Substitutions in an antibody Fv directed at an acylphosphatase

The starting design is an antibody Fv that lays its CDR-H2 along an edge strand of the target, an acylphosphatase from an unclassified Reichenbachiella. Its CDR-H3 and VL loops rest against the neighbouring helix and the N-terminus. All structures and binding outcomes here are computed rather than measured.

Target: MSSMEIGKSIIVKGKVQGVFFRASTYEVAERLGLTGWVMNRPDGSVEIEAHGDVADLAELVVWCGTGSEFSHVEEVVASDLLYEPSYDTFEIRY

Starting design: VH: QVQLVQSGAEVKKPGASVKVSCRASGYTVTDSVISWVRQAPGQGLEWMGWIFAKKRVKDYSQKLQGRVTMTTDTSTNTVYMELRTLQSDDTAVYYCARDRYSDYFGYYFSSFDVWGQGTTVTVSS VL: DVVMTQSPLSLPVTLGQPASISCRSSQSYQDSRGKTDLNWFQQGPGQSPRRLIYKISERSSGVPDRFSGSGSGTDFTLKISRVEAEDVGVYYCMQNPGFLRTFGGGTKVEIK

This is the structural model for those sequences.
Amino acid sequence: MSSMEIGKSIIVKGKVQGVFFRASTYEVAERLGLTGWVMNRPDGSVEIEAHGDVADLAELVVWCGTGSEFSHVEEVVASDLLYEPSYDTFEIRY
Amino acid sequence: QVQLVQSGAEVKKPGASVKVSCRASGYTVTDSVISWVRQAPGQGLEWMGWIFAKKRVKDYSQKLQGRVTMTTDTSTNTVYMELRTLQSDDTAVYYCARDRYSDYFGYYFSSFDVWGQGTTVTVSS
Amino acid sequence: DVVMTQSPLSLPVTLGQPASISCRSSQSYQDSRGKTDLNWFQQGPGQSPRRLIYKISERSSGVPDRFSGSGSGTDFTLKISRVEAEDVGVYYCMQNPGFLRTFGGGTKVEIK
């Protein structure tokens, strides 16, 4: 089956810090074989940069709308990355 | 019968913003993805982004990130596209269209099966 | 990025004669069922686009059977068996309707 790889920048707003959102994102990204990172932003949002198969990345973006068990997601905004990322793994940034 | 009806033509000055509405009838707008596509005079179709309000997810084209916001008013079954900091090269006809992802998302009508009638936005000094 | 290349850019046609439009993609994509969602749109003068063909060869509701689509991999074709006056306009292909919504540059069909 043919696939395409893309990169996305994703911003998640809502009650998304302190609720294991980053850890849940990591678990989903690893299951999907995506590379990149997830981190908390000072404004209370969560920022993700992810790269991989277009279908798997779409699944990650849609999952962000649900989020972790105790999160309350209000908005997910994705956009294409400006450059090709070169990550080997997916990591949580603190 | 499914229809998308857009707001009327707009004339704006550089630096202003425009907000175009797209009202769905014949189905609930949050049950689909709505894409926005624009077409500058004499040019082809350029995808701007999409909104899937049911999942609270939006995706904007790289070119427009930072200047575009898409929102939904469920009480009027309407999606809005706002483009800020307008310049003359934003002069175009703006279309909304019903869209789907791949089979992977489970929301399948077919890509761009219903189009709005278009909204002409003219940006001139 | 995926690039959709159409040819010809301009296609003058004679009423009642066949016409053929080509679309090439720089990459191909198949969904989980092994299907490629290659679409064709027609935009008449002063009108919004309308979808003619989806999934390479499926006609949208209300589209006459003189329109047919074919192709595989990266090469796709739209054919009009007998051109009518209402068929003038610009035709666009588009593949990968998920995150990658890239249109071809268009093919203008005119009556000569």
């Amino acid at each position: 089956m043919s696939s395409m790889e893309i990169g996305k920048s994703i911003i998640v707003k809502g009650k998304v810090q302190g609720v294991f959102f980053r850890a849940s994102t990591y678990e989903v990204a690893e299951r999907l074989g995506l590379t990149g990172w997830v981190m908390n932003r000072p404004d209370g949002s969560v920022e993700i940069e992810a790269h991989g198969d277009v279908a798997d990345l779409a699944e990650l973006v849609v999952w962000c709308g649900t989020g972790s068990e105790f999160s309350h997601v209000e908005e997910v905004v994705a956009s294409d990355l400006l450059y090709e990322p070169s990550y080997d793994t997916f990591e949580i940034r603190y | 019968q499914v229809q998308l009806v857009q707001s009327g033509a707009e004339v704006k000055k550089p630096g202003a913003s425009v907000k175009v509405s797209c009202r769905a009838s014949g189905y609930t707008v949050t049950d689909s993805v709505i894409s926005w596509v624009r077409q500058a005079p004499g040019q082809g179709l350029e995808w701007m982004g999409w909104i899937f309000a049911k999942k609270r997810v939006k995706d904007y084209s790289q070119k427009l990130q930072g200047r575009v916001t898409m929102t939904t008013d469920t009480s009027t079954n309407t999606v809005y596209m706002e483009l800020r900091t307008l310049q003359s090269d934003d002069t175009a006809v703006y279309y909304c269209a019903r869209d789907r992802y791949s089979d992977y998302f489970g929301y399948y009508f077919s890509s761009f099966d219903v189009w709005g009638q278009g909204t002409t936005v003219t940006v001139s000094s | 990025d995926v690039v959709m290349t159409q040819s010809p850019l301009s296609l003058p046609v004679t009423l009642g004669q066949p016409a053929s439009i080509s679309c090439r993609s720089s990459q191909s994509y198949q969904d989980s069922r092994g299907k490629t969602d290659l679409n064709w749109f027609q935009q008449g003068p002063g009108q919004s686009p309308r979808r003619l063909i989806y999934k390479i060869s499926e006609r949208s509701s209300g589209v006459p059977d003189r329109f047919s689509g074919s192709g595989s991999g990266t090469d796709f074709t739209l054919k009009i068996s007998r051109v009518e006056a209402e068929d003038v306009g610009v035709y666009y292909c588009m593949q990968n309707p998920g995150f990658l919504r890239t249109f071809g540059g268009g093919t203008k069909v005119e009556i000569k």

Numbering is sequential along each chain; binder residues are marked VH or VL, and unmarked residues are the target's. VH Arg56, Lys58 and Tyr60 pair through their backbones with Val76 and Ala78, while VH Lys58 and Asp59 form salt bridges with Glu75 and Lys8, respectively. VL Phe99 lies against Ile6, Lys8 and the helix.

The first trial combines VH p.Ala53Pro and p.Tyr108Ser, and the variant is predicted to bind more strongly than the start. Neither position steadily touches the target, so the benefit may come through loop shape. VH Tyr101 gains contact with Val62, and VL Leu100 leaves Met4. This becomes the running best.

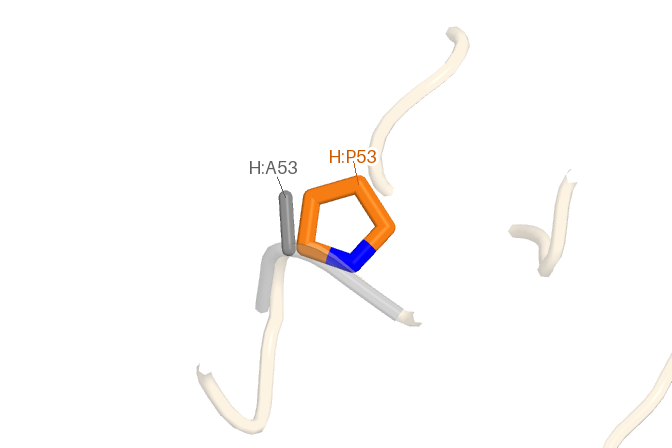
VH p.Ala53Pro, with no target residue close enough to draw; close-ups show old side chains gray, new ones orange and target residues blue. Here and below, any dashes link polar atoms that lie close in one sampled model; the discussion ignores those that don't recur across predictions.

With VH p.Val57Ala and VL p.Ser28Gln, p.Tyr29Phe and p.Leu100Arg, predicted performance is worse than the running best. VH Ala57 only grazes Val61 and Val76, where valine packed, and VL Phe29 gives up Ser3 and Met4. New bonds, including a salt bridge from VL Arg100 to Asp80, apparently fail to offset the lost packing.

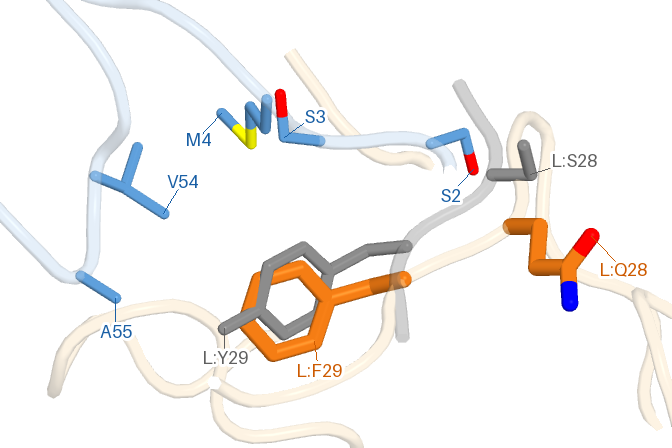
VL p.Tyr29Phe and p.Ser28Gln beside Ser2, Ser3, Met4 and Val54.

The binder bearing VH p.Tyr104Asp and VL p.Lys35Asp, p.Glu58Asn and p.Arg101Pro is predicted to stick better than the running best. None of these positions holds a steady contact before or after, suggesting an indirect effect. VL Ser28 and Gln30 gain backbone hydrogen bonds to Ser2, while VL Phe99 leaves Ile6 and Lys8. All four substitutions are kept.

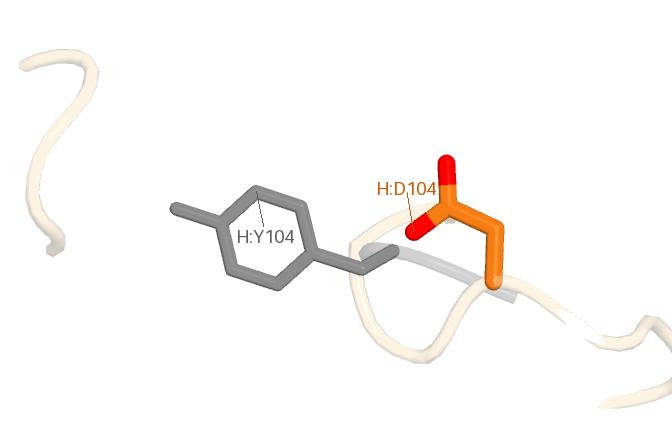
VH p.Tyr104Asp, with no target residue in range.

The variant with VH p.Arg56Ile and p.Asp59Tyr and VL p.Ser28Arg and p.Phe99Arg is expected to bind far less strongly. VH Ile56 retains strand pairing but loses arginine's hydrogen bond to the Val73 backbone. VH Tyr59 trades the Lys8 salt bridge for hydrogen bonds, and VL Arg99 finds no partner. The lost polar anchors may be responsible, though no substitution is isolated.

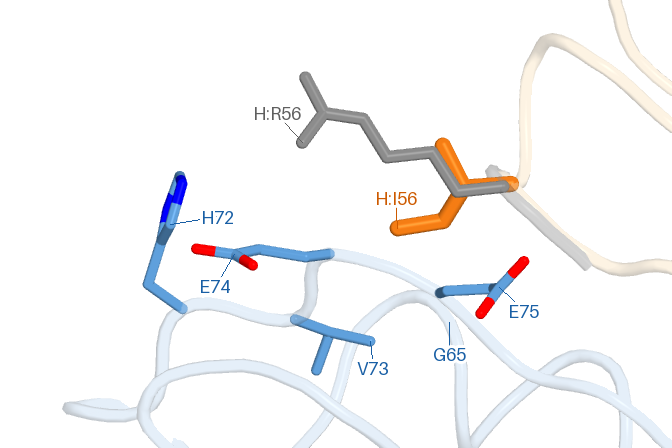
VH p.Arg56Ile near Gly65, Val73 and Glu74.

Alone, VL p.Phe99Tyr performs worse than the running best in the prediction. Tyrosine packs against Ala58, which phenylalanine only brushed, but VH Val57 loses Val61. The added hydroxyl may suit this nonpolar helix face poorly.

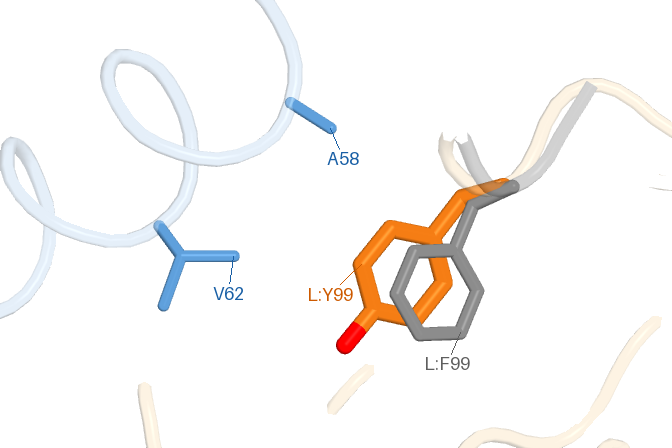
VL p.Phe99Tyr beside Ala58 and Val62.

The binder bearing VL p.Ser28Tyr is expected to stick about as well as the running best, which stands. The hydrogen bond to Ser2 survives, plausibly because it uses the backbone. The ring adds packing on Ser2, while VL Tyr29 loses Ser3.

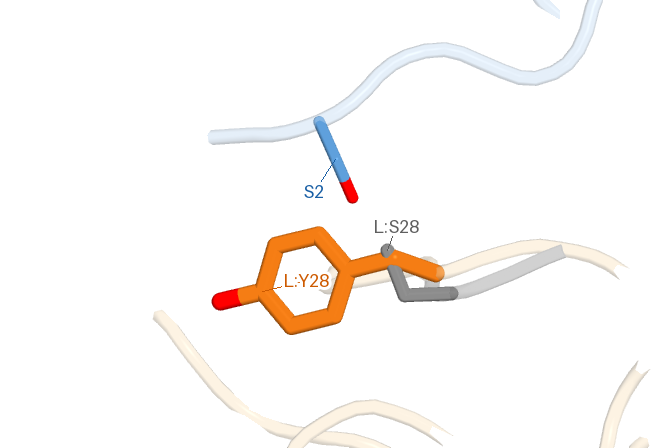
VL p.Ser28Tyr beside Ser2.

The VH p.Lys55Trp and VL p.Gln27Phe variant is predicted to bind much less strongly. Lysine packed against Val62, whereas tryptophan only skims Val62, Gly65 and Thr66, perhaps because its rigid ring fits the helix end badly. VL Phe27 packs on Met4, but VL Ser28 loses its bond to Ser2.

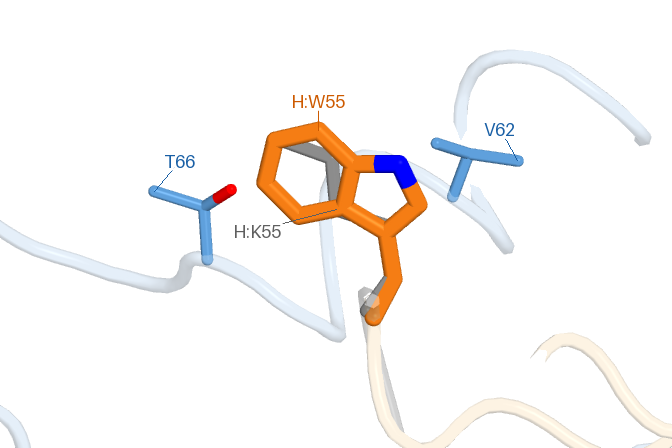
VH p.Lys55Trp near Val62 and Thr66.

VH p.Phe52Leu is predicted to perform better than the running best. Both side chains pack against Val62, but with leucine, VH Lys55 also reaches Gly65. The smaller, branched group may let the loop settle closer to the helix. It is carried forward.

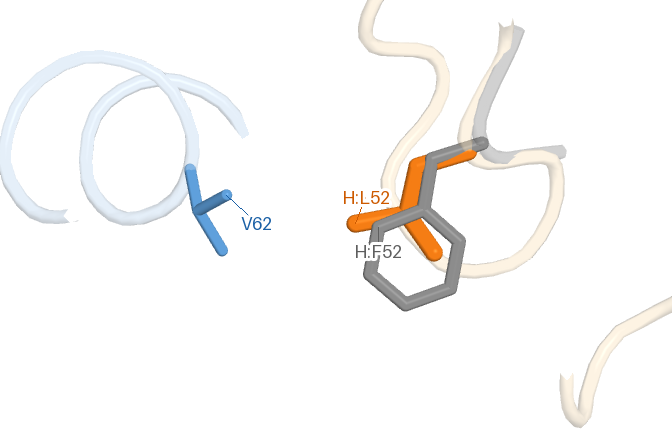
VH p.Phe52Leu beside Val62.

The binder bearing VL p.Ser28Met and p.Pro97Lys sticks, by prediction, about as well as the running best, which is retained. VL Lys97 gains a salt bridge to Asp53 but lacks proline's contact with Met4, and VL Tyr29 loses Met4 and Val54. These effects may cancel. VL Met28, like serine, scarcely meets Ser2.

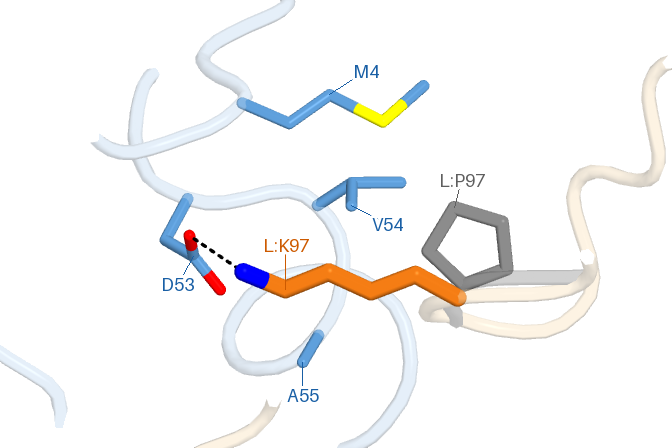
VL p.Pro97Lys among Met4, Asp53, Val54 and Ala55.

The VH p.Phe109Tyr variant is expected to bind about as strongly as the running best. Neither ring makes steady target contact, so the hydroxyl presumably has little to affect. It is not adopted.

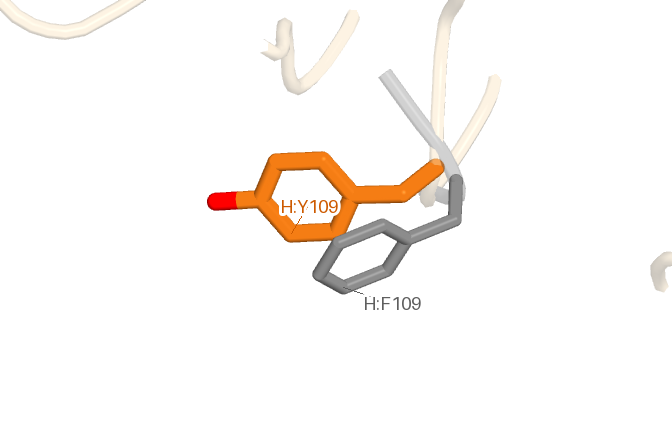
VH p.Phe109Tyr, with no target residue nearby.

Together, VH p.Leu52Met and VL p.Pro97Met give a worse computed result than the running best. VH Met52 still packs against Val62, but VL Met97 only brushes Met4 and Val54, where proline packed. That loosening is the more visible explanation, although either substitution could contribute.

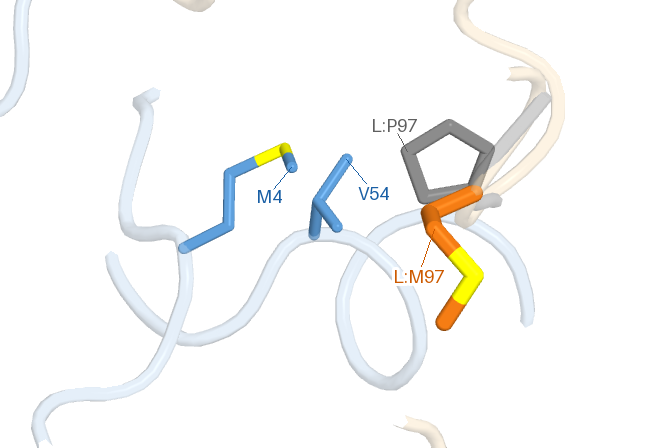
VL p.Pro97Met near Met4 and Val54.

The binder bearing VH p.Lys55Met and p.Tyr101Ile is predicted to stick less well than the running best. Methionine packs against Gly65 and Thr66 but loses Val62 and lacks the amine with which lysine hydrogen-bonds to Thr66. VH Ile101 also gives up a marginal contact with Val62.

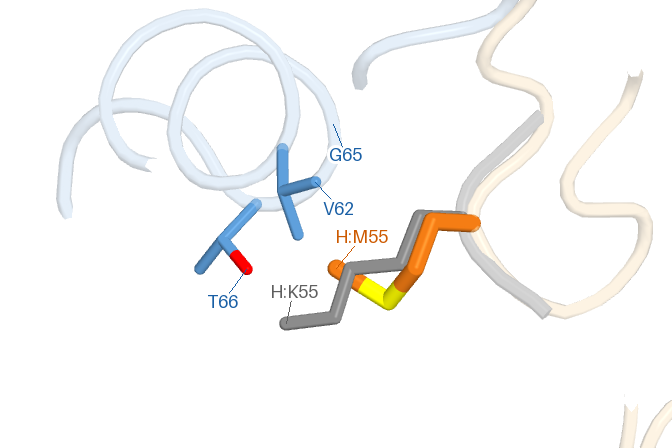
VH p.Lys55Met beside Val62, Gly65 and Thr66.

The variant with VH p.Trp50Val, p.Lys55Tyr and p.Arg56Tyr and VL p.Ser28Glu is computed to bind far less strongly. VH Tyr55 loses the Thr66 hydrogen bond, and VH Tyr56 loses the salt bridge that arginine now makes with Glu74. VH Val50 and Leu52 both lose touch with the helix. Packing of VL Glu28 on Ser2 seemingly compensates little.

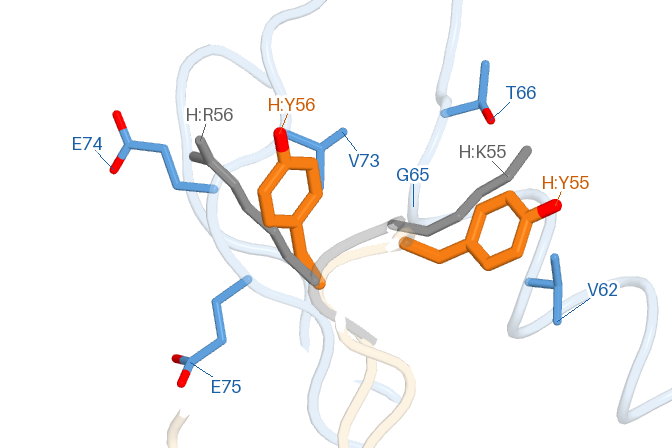
VH p.Arg56Tyr and p.Lys55Tyr near Val62, Thr66 and Glu74.

VH p.Lys55Tyr with VL p.Pro97Leu is predicted to perform far worse than the running best. Of lysine's three partners, tyrosine keeps only Gly65. VL Leu97 holds Val54 but loses Met4, and VL Tyr29 loses both, so two separate patches appear to weaken.

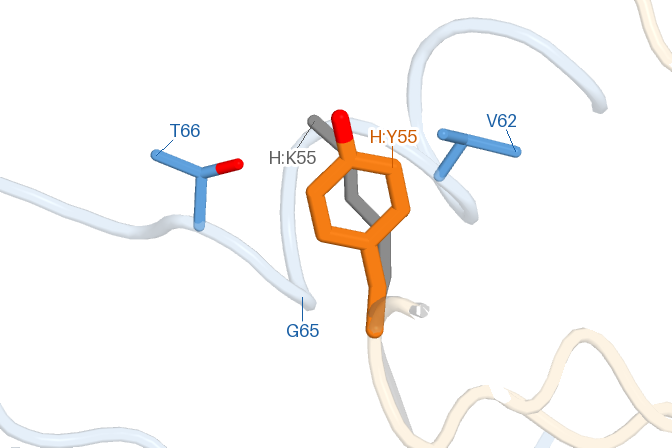
VH p.Lys55Tyr near Val62, Gly65 and Thr66.

The binder bearing VH p.Arg100Lys and VL p.Phe99Leu is expected to stick better than the running best, and replaces it. VL Phe99 only grazed Ala58, leucine makes no steady contact, and VH position 100 makes none in either form. The contacts do not explain this gain.

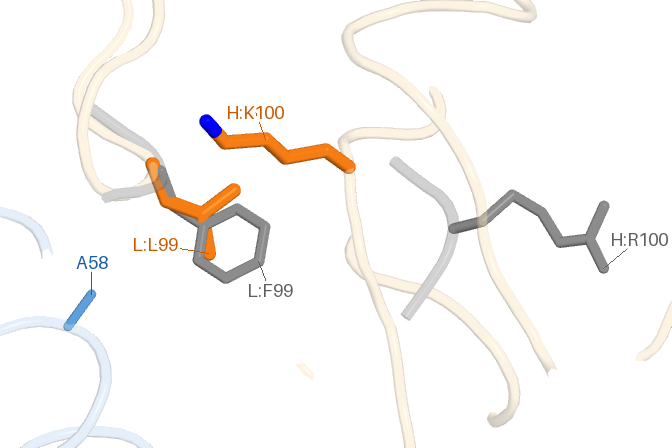
VL p.Phe99Leu and VH p.Arg100Lys, with Ala58.

The best design overall is predicted to bind far better than the start, with a confidently modelled interface. It carries VH p.Phe52Leu, p.Ala53Pro, p.Arg100Lys, p.Tyr104Asp and p.Tyr108Ser, and VL p.Lys35Asp, p.Glu58Asn, p.Phe99Leu and p.Arg101Pro.

Final design: VH: QVQLVQSGAEVKKPGASVKVSCRASGYTVTDSVISWVRQAPGQGLEWMGWILPKKRVKDYSQKLQGRVTMTTDTSTNTVYMELRTLQSDDTAVYYCARDKYSDDFGYSFSSFDVWGQGTTVTVSS VL: DVVMTQSPLSLPVTLGQPASISCRSSQSYQDSRGDTDLNWFQQGPGQSPRRLIYKISNRSSGVPDRFSGSGSGTDFTLKISRVEAEDVGVYYCMQNPGLLPTFGGGTKVEIK

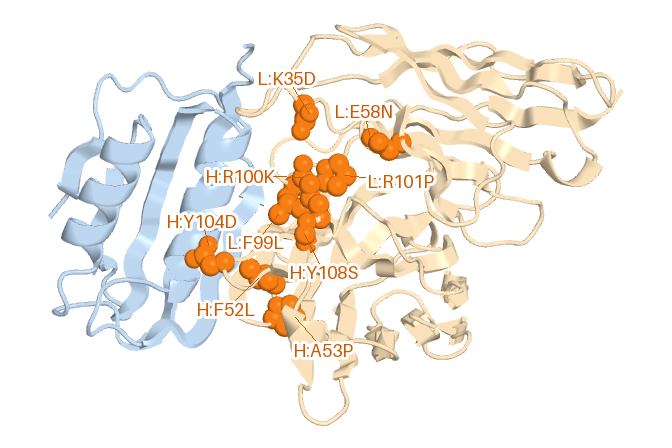
The final complex, target pale blue and binder pale orange, with side chains that differ from the start as orange spheres.

The predictions favor a binder that pairs VH residues 56 to 60 with the target's edge strand at Val76 and Ala78. Along it, they favor VH Arg56 and Lys58 facing acidic Glu74 and Glu75, VH Asp59 facing Lys8, and VH Val57 packed on Val61 and Val76. At the helix, they prefer leucine to phenylalanine at VH 52, and a flexible hydrogen-bond donor, lysine, at VH 55. Around Met4 and Val54, they favor the packing of VL Tyr29 and Pro97, while VL 28 tolerates varied side chains.

They disfavor tyrosine at VL 99 and, on evidence from combined substitutions only, aromatics or methionine at VH 55, uncharged residues at VH 56, and methionine or leucine at VL 97.